The surface this nanobody covers is a patchwork of helix, strand and loop, where charged side chains sit beside hydrophobic ones and stretches of exposed backbone. It belongs to a nuclear transport factor 2 family protein from Rhodospirillales.

Target sequence: MQNQAADVAGVQACIRAYLDGLYKGDTDLLFKTAFHPDARMNAADVGGERIHWTMAEFEKVILERGSPEAAGYPRKERIVSIDFAGPDTANVKVEVLVGLRDFTDLLACIRIDGGWKIIAKTYCLTREFATKEDVLAAVA

Starting nanobody: EVQLVESGGGLVQAGGSLGLSCSASGLTSSIVAMGWYRQAPGKQREFVARITYSGVTKYADTVKGRFTISRDNAKNTVYLQMNSLKPEDTAVYYCSSEVWFGHEYWGQGTLVTVSS

Modelled complex:
């Protein structure tokens, strides 16, 4: 029970860094704390685009597109589940609002050198909103 | 980094119809939504309609039931079908696109004149 609680807390800290990094556009949180540098992200279709990115490619996108926080978008996310395969291996399902779009993420996480890192992100667009006003109304 | 070109404006009699189109070029994969605003002389630019990549739409109350927005995602083109036009619809119509997180790009505008 105690060891399982500590493993959950460690995974939750990694995911919080990921979620904070997404909302703030914070590349240190994303690429030094949350993601392993060898991680990949994939989606079959986000806005007509197949996503197949390295972390360097994702960082370039983050720097180019700005952040939900700076643009005044609200924040909404939750950890749906954490499935441990072993003491150092977990899959995490997250729902996250990013600007006009809701996503569901499947995050494969490993614990190495005493810390948890995301090694794979597979995700999909689950909802779009037409305007920021519609997003604000939905979150309120 | 995104350029928008409108077409289809012109003169039409009240009760008539007119279709506008807007083509996007440049960094079009970053576009999350496209839409239309309009500005009558001496007035502020006002929202008309918007459509997302997946087809979620929103309309201003003043045009609901009369205007239809649609999108051809392969061509990065948005269309505005305007039916039952009224003299108060006279304005310069601007195409807009939102590129991630509130970056808005605008076309040069196309004039629609509705005569009584």
């Amino acid at each position: 029970m105690q060891n399982q609680a500590a493993d959950v807390a460690g995974v939750q800290a990694c995911i919080r860094a990921y979620l904070d990094g997404l909302y703030k556009g914070d590349t240190d949180l994303l690429f030094k704390t949350a993601f392993h540098p060898d991680a990949r992200m994939n989606a079959a279709d986000v806005g007509g685009e197949r996503i197949h990115w390295t972390m360097a490619e994702f960082e370039k996108v983050i720097l180019e597109r700005g952040s939900p926080e700076a643009a005044g978008y609200p924040r909404k996310e939750r950890i749906v589940s954490i499935d441990f395969a072993g003491p150092d291996t977990a899959n995490v399902k997250v729902e996250v609002l990013v600007g006009l779009r809701d996503f569901t993420d499947l995050l494969a996480c490993i614990r190495i050198d005493g810390g948890w890192k995301i090694i794979a992100k597979t995700y999909c667009l689950t909802r779009e909103f037409a305007t920021k006003e519609d997003v604000l109304a939905a979150v309120a | 980094e995104v350029q928008l070109v409108e077409s289809g404006g012109g003169l039409v009699q009240a009760g008539g119809s007119l279709g506008l189109s807007c083509s996007a070029s440049g960094l079009t994969s970053s576009i999350v939504a496209m839409g239309w605003y309009r500005q009558a002389p001496g007035k502020q630019r006002e929202f008309v309609a918007r459509i997302t990549y997946s087809g979620v739409t929103k309309y201003a109350d003043t045009v609901k039931g009369r205007f239809t927005i649609s999108r051809d995602n392969a061509k990065n083109t948005v269309y505005l079908q305007m039916n039952s036009l009224k003299p108060e619809d006279t304005a310069v119509y601007y195409c807009s696109s939102e590129v991630w997180f509130g970056h808005e790009y605008w076309g040069q505008g196309t004039l629609v004149t509705v005569s009584s």

Numbering runs sequentially along each chain and follows no antibody scheme. At the outset, CDR2 lies against target G47, G48 and the stretch from E128 to D134, while CDR3 meets target R65 to P68, Y73 and the region around V98. Each candidate mutates the working design, the best so far. Every structure and effect here is computed, and none has been confirmed by experiment.

## Candidate 1

With S29→K + R50→F, the nanobody is predicted to bind more loosely than the starting design. In CDR2, R50 hydrogen-bonds to the backbone of target A130, whereas phenylalanine has no side-chain donor and only grazes it. That may explain the loss, since CDR1 position 29 remains marginal to target E49 with either residue.

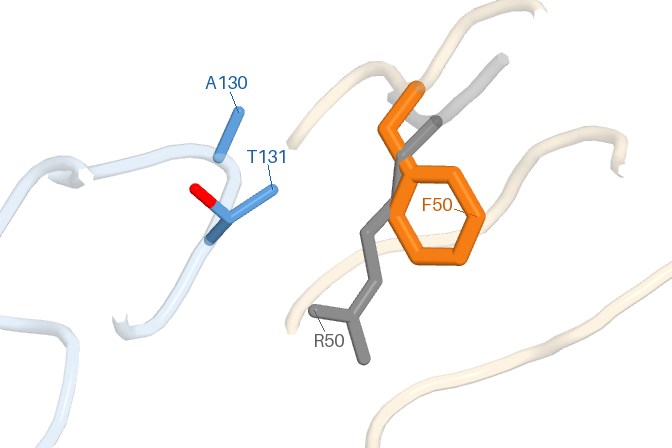
R50→F beside target A130 and T131, with the old side chain gray, the new one orange and target residues blue. Here and below, any dashes link polar atoms that lie close in one sampled model; the discussion ignores those that don't recur across predictions.

## Candidate 2

The binding outlook for S29→N + V56→M is strongly negative, with no reliable pose predicted. V56 in CDR2 rests against target E128, and the longer methionine may not fit there, but without a pose I cannot separate the two mutations.

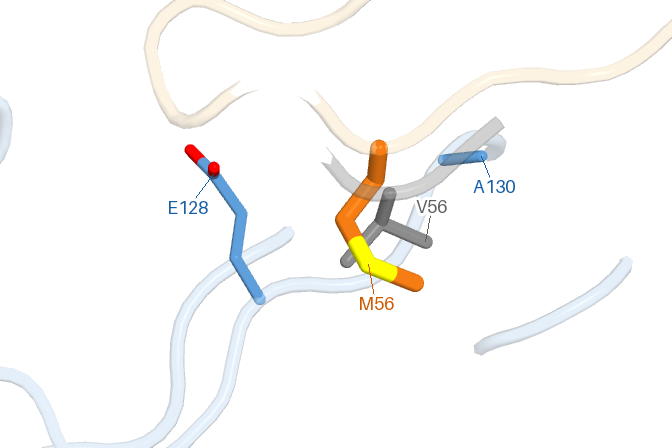
V56→M with target E128 and A130.

## Candidate 3

Predicted affinity after I31→D + E98→Q stands below that of the working design. In CDR1, D31 gains a backbone hydrogen bond to target R101, which isoleucine only brushes. In CDR3, Q98 keeps glutamate's hydrogen bond to target Y73. Both mutations alter charge, but the contacts do not explain the decline.

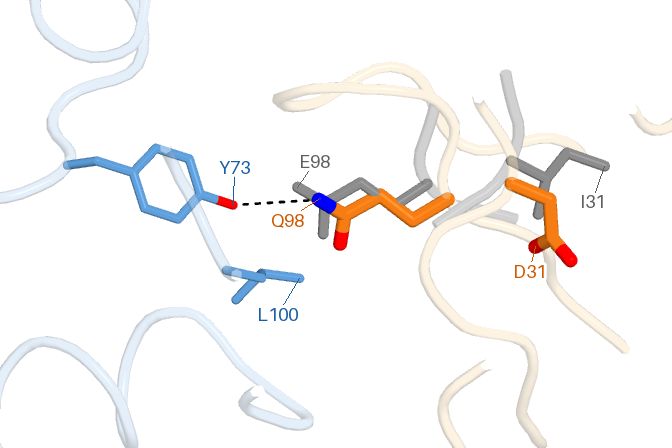
E98→Q + I31→D with target Y73 and L100.

## Candidate 4

The change is S29→Y + K58→N, and the modelled hold is much looser. No dependable pose emerges. K58 in CDR2 hydrogen-bonds to target T131 and forms a salt bridge with target D134, which a short, neutral asparagine cannot reproduce. The bulky tyrosine at 29 could also contribute.

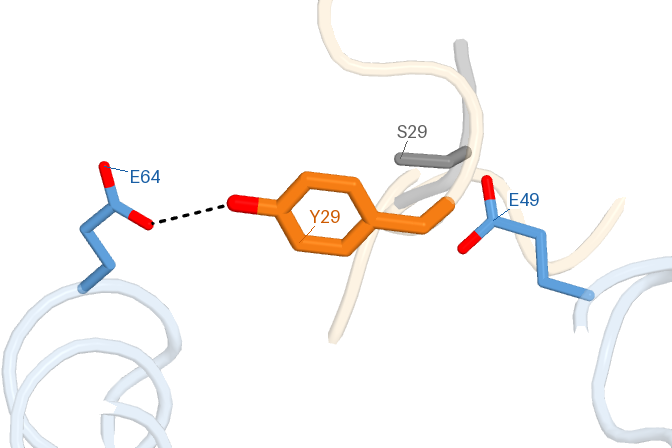
S29→Y with target E49 and E64.

## Candidate 5

Here we have S29→R + F101→W, giving a looser predicted binder. R29 finds no stable partner, despite the nearby target E49. In CDR3, W101 keeps phenylalanine's packing on target R65 to P68, V98 and G99, and adds a hydrogen bond to the backbone of target G66. The contacts leave this loss unexplained too.

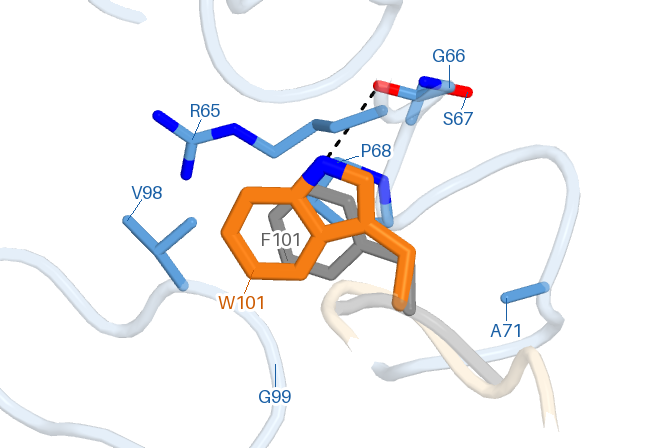
F101→W with target R65 to P68, V98 and G99.

## Candidate 6

For K58→R + F101→L, the computed binding outlook is negative. R58 preserves the salt bridge to target D134 but gives up lysine's hydrogen bond and packing with target T131. L101 no longer reaches target G66 and G99. Either loss might outweigh the new packing of binder V32 on target L100 and binder W100 on target V98.

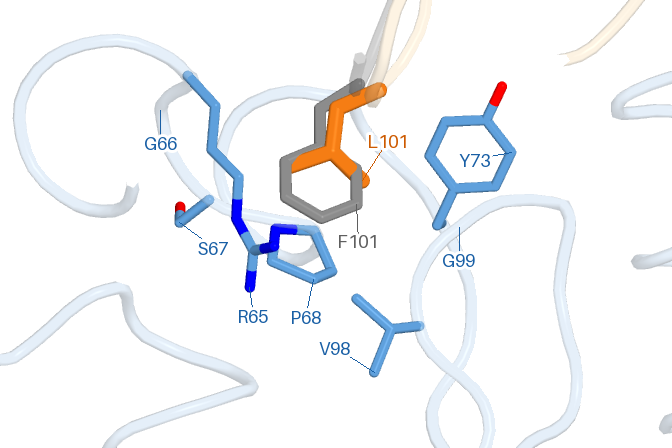
F101→L with target R65 to P68, Y73, V98 and G99.

## Candidate 7

After Y53→A + V56→A, predicted affinity falls far below the working design's, and the pose becomes uncertain. Y53 lies on target G47 and G48, where the absence of side chains lets a ring approach the backbone. Trimming both that ring and V56, which rests on target E128, probably removes too much of CDR2's support.

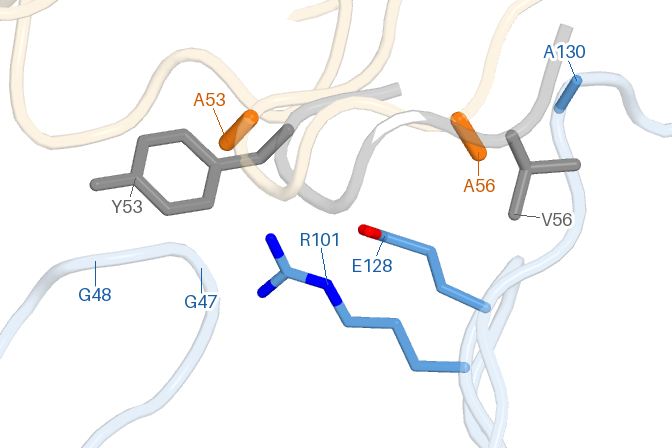
Y53→A + V56→A with target G47, G48, E128 and A130.

## Candidate 8

The change is F101→I + H103→Q, both in CDR3, and the modelled hold is much tighter. I101 keeps target R65, S67, P68 and V98, and trades G66 and G99 for Y73. Where histidine only skims target R65, Q103 hydrogen-bonds to the backbone of target E64 and R65, a job well suited to a flexible amide.

Binder V32 and E98 also settle onto target L100, and framework F47 onto target T131. I cannot divide the credit between the mutations, and both enter the working design.

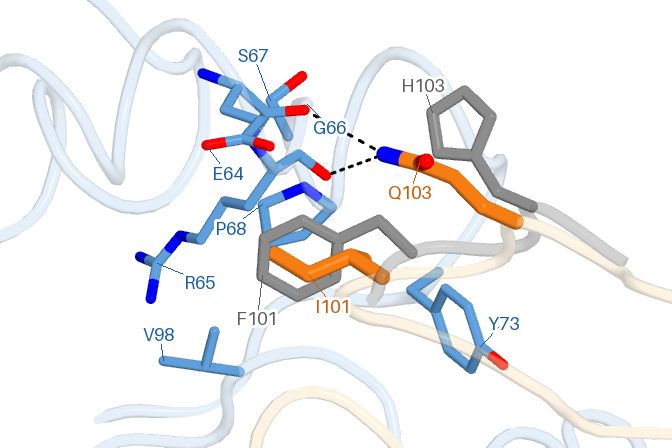
F101→I + H103→Q with target E64 to P68, Y73 and V98.

## Candidate 9

The pair under evaluation is S54→N + G102→M, and the result is a much looser predicted binder than the new working design. In CDR2, N54 keeps the backbone hydrogen bond to target E128 but replaces serine's side-chain bond with packing. In CDR3, G102 scarcely meets target A71 and Y73, while methionine presses on target G66, S67, A70 and A71. Binder I101 loses target S67, so the added bulk may be displacing its neighbor.

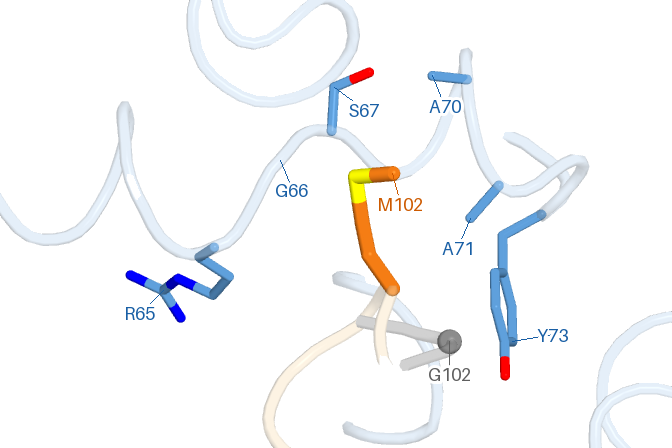
G102→M with target G66, S67, A70 and A71.

## Candidate 10

V32→I + I101→F has a strongly negative predicted binding outlook. In CDR1, I32 covers target L100 and R101 as valine does, and F101 recovers target G66 and G99. Farther away, binder V56 gains target A130, but binder F47 and K58 lose their packing on target T131, and E98 leaves target L100. The ring may seat the nanobody less well, though I32 could share the blame.

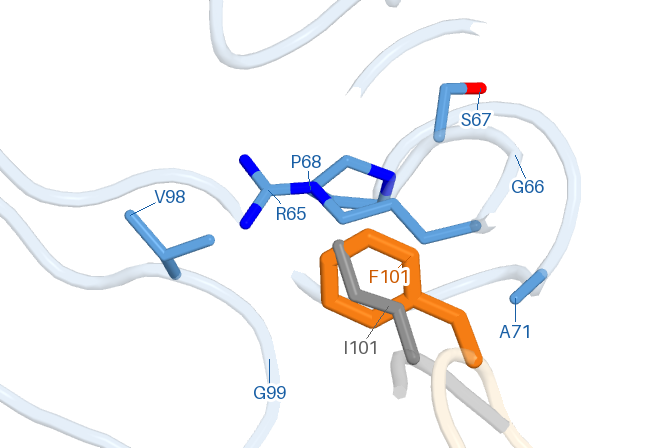
I101→F with target R65 to P68, V98 and G99.

## Candidate 11

Expected affinity after T52→S + I101→Y is below that of the working design. In CDR2, S52 keeps threonine's hydrogen bond to target E128 but loses its packing on target A130. Y101 hydrogen-bonds to target R65 and trades target Y73 for G66 and G99. Meanwhile, binder R50 and Q103 lose their bonds to the backbone of target A130 and E64, respectively, and binder F47 leaves target T131. Again, a ring at 101 coincides with losses elsewhere.

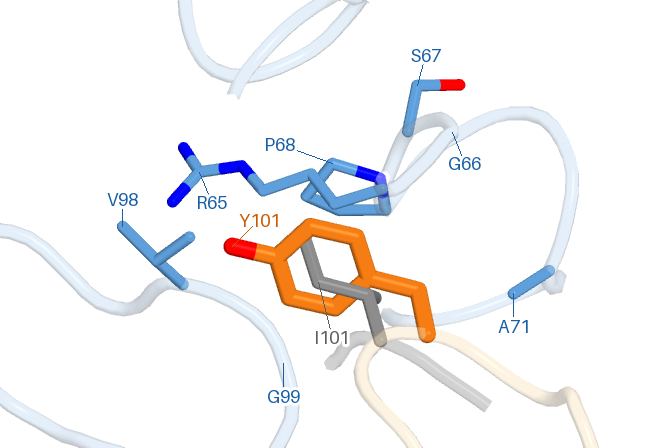
I101→Y with target R65 to P68, V98 and G99.

## Candidate 12

With Y53→R + G102→S, the modelled hold is much looser, and no credible pose remains. In the working design, Y53 packs on target G47 and G48 and hydrogen-bonds to the G48 backbone, while its own backbone bonds to target E128. Arginine may be a poor substitute for that flat ring, or serine may restrict a CDR3 turn that needs glycine.

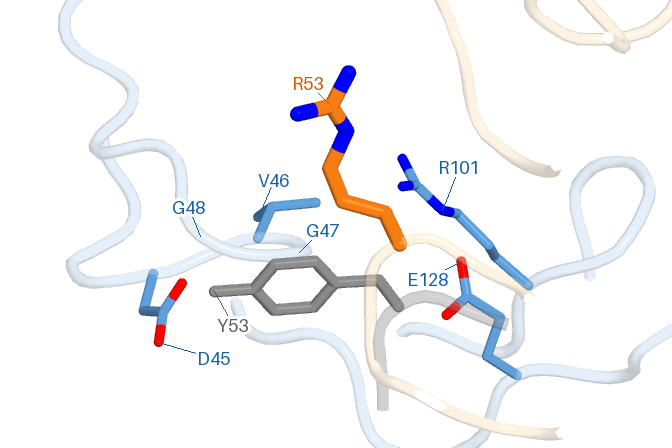
Y53→R with target G47, G48, R101 and E128.

## Candidate 13

Next is V32→W + T52→S, which yields a tighter predicted binder. W32 meets the same target L100 and R101 as valine, but offers a broad ring suited to leucine and the flank of arginine. S52 keeps the hydrogen bond to target E128 while giving up target A130. Binder Y53 gains a hydrogen bond to the backbone of target G47, and I101 a backbone-to-backbone bond with target R65, although V56 leaves target E128.

Serine also appears in the unfavorable candidate 11, which makes tryptophan a tempting explanation, but neither is tested alone. Both join the working design.

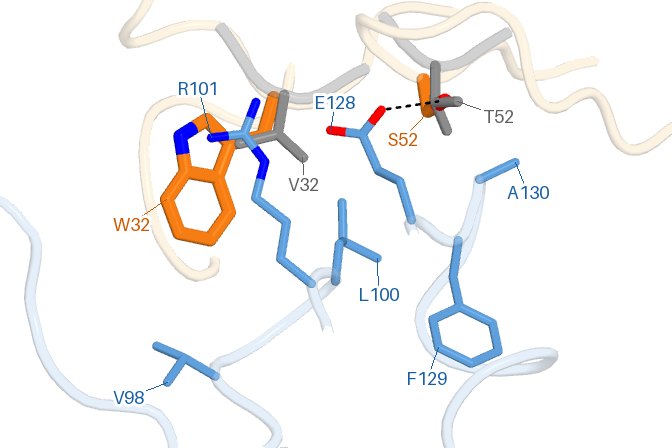
V32→W + T52→S with target L100, R101, E128 and A130.

## Candidate 14

The computed binding outlook for E98→I + G102→D is strongly negative. Isoleucine cannot make glutamate's hydrogen bond to target Y73, and it nearly loses target L100. D102 packs on target A71, but binder I101 and Q103 both lose their bonds to the backbone of target R65. Removing a polar anchor and replacing the glycine plausibly unsettles CDR3.

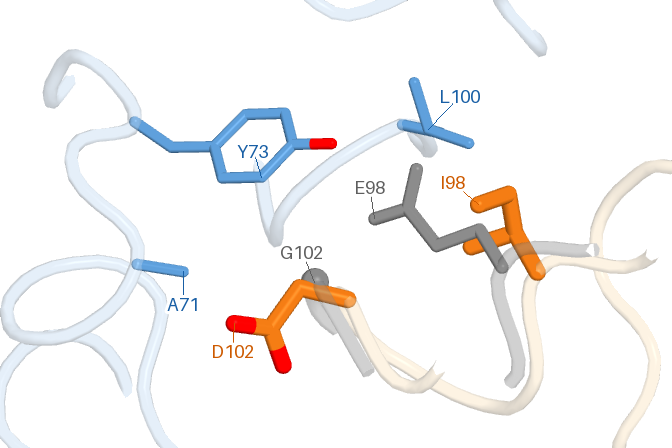
E98→I + G102→D with target A71, Y73 and L100.

## Candidate 15

Predicted affinity after W32→F + S52→Y stands far below the working design's, and the nanobody adopts a different pose. F32 keeps target R101 but leaves L100 for V46 and G47. Y52 still hydrogen-bonds to target E128, yet now packs on target G47. A large ring in serine's place may force the shift, perhaps helped by the smaller ring at 32.

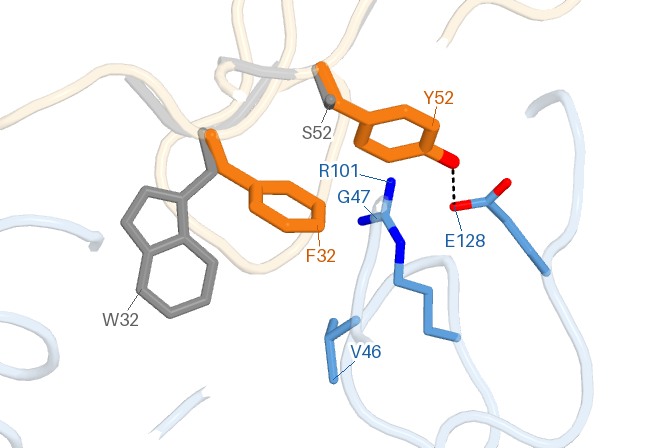
W32→F + S52→Y with target V46, G47, R101 and E128, the old binder laid onto the new pose.

## The final design

The best design overall is candidate 13, carrying V32→W + T52→S + F101→I + H103→Q. It is predicted to bind much more tightly than the start, with a confidently modelled interface.

Final nanobody: EVQLVESGGGLVQAGGSLGLSCSASGLTSSIWAMGWYRQAPGKQREFVARISYSGVTKYADTVKGRFTISRDNAKNTVYLQMNSLKPEDTAVYYCSSEVWIGQEYWGQGTLVTVSS

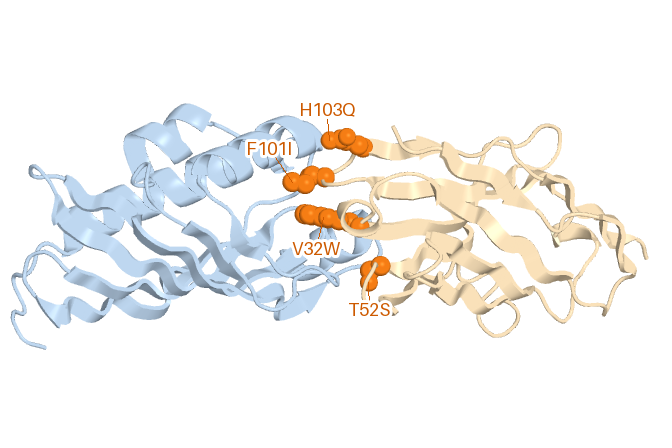
The final complex, with the target pale blue, the binder pale orange and side chains that differ from the start as orange spheres.

## What this target wants

In CDR2, the predictions favor small hydroxyl side chains at 52 and 54 for target E128, and tyrosine at 53 against the glycine loop. They also favor R50 for the backbone of target A130, and K58 for target T131 and D134. In CDR1, they favor tryptophan at 32 over target L100 and R101.

In CDR3, the favored combination is E98 bonded to target Y73, a compact, branched isoleucine at 101, glycine at 102, and glutamine at 103 reaching the backbone of target E64 and R65. Binder W100, never varied, packs on target V61, E64 and R65.

Because the mutations come in pairs, these individual preferences remain inferences. The predictions argue against returning a ring to binder position 101, adding bulk at 52 or 102, stripping down 53 and 56, or removing the polar anchors at 50, 58 and 98. No candidate that replaces S29 improves, and in the final model that serine hydrogen-bonds to target E49. Extra contacts at a mutated position are a poor guide here, since they often come with losses elsewhere in the interface.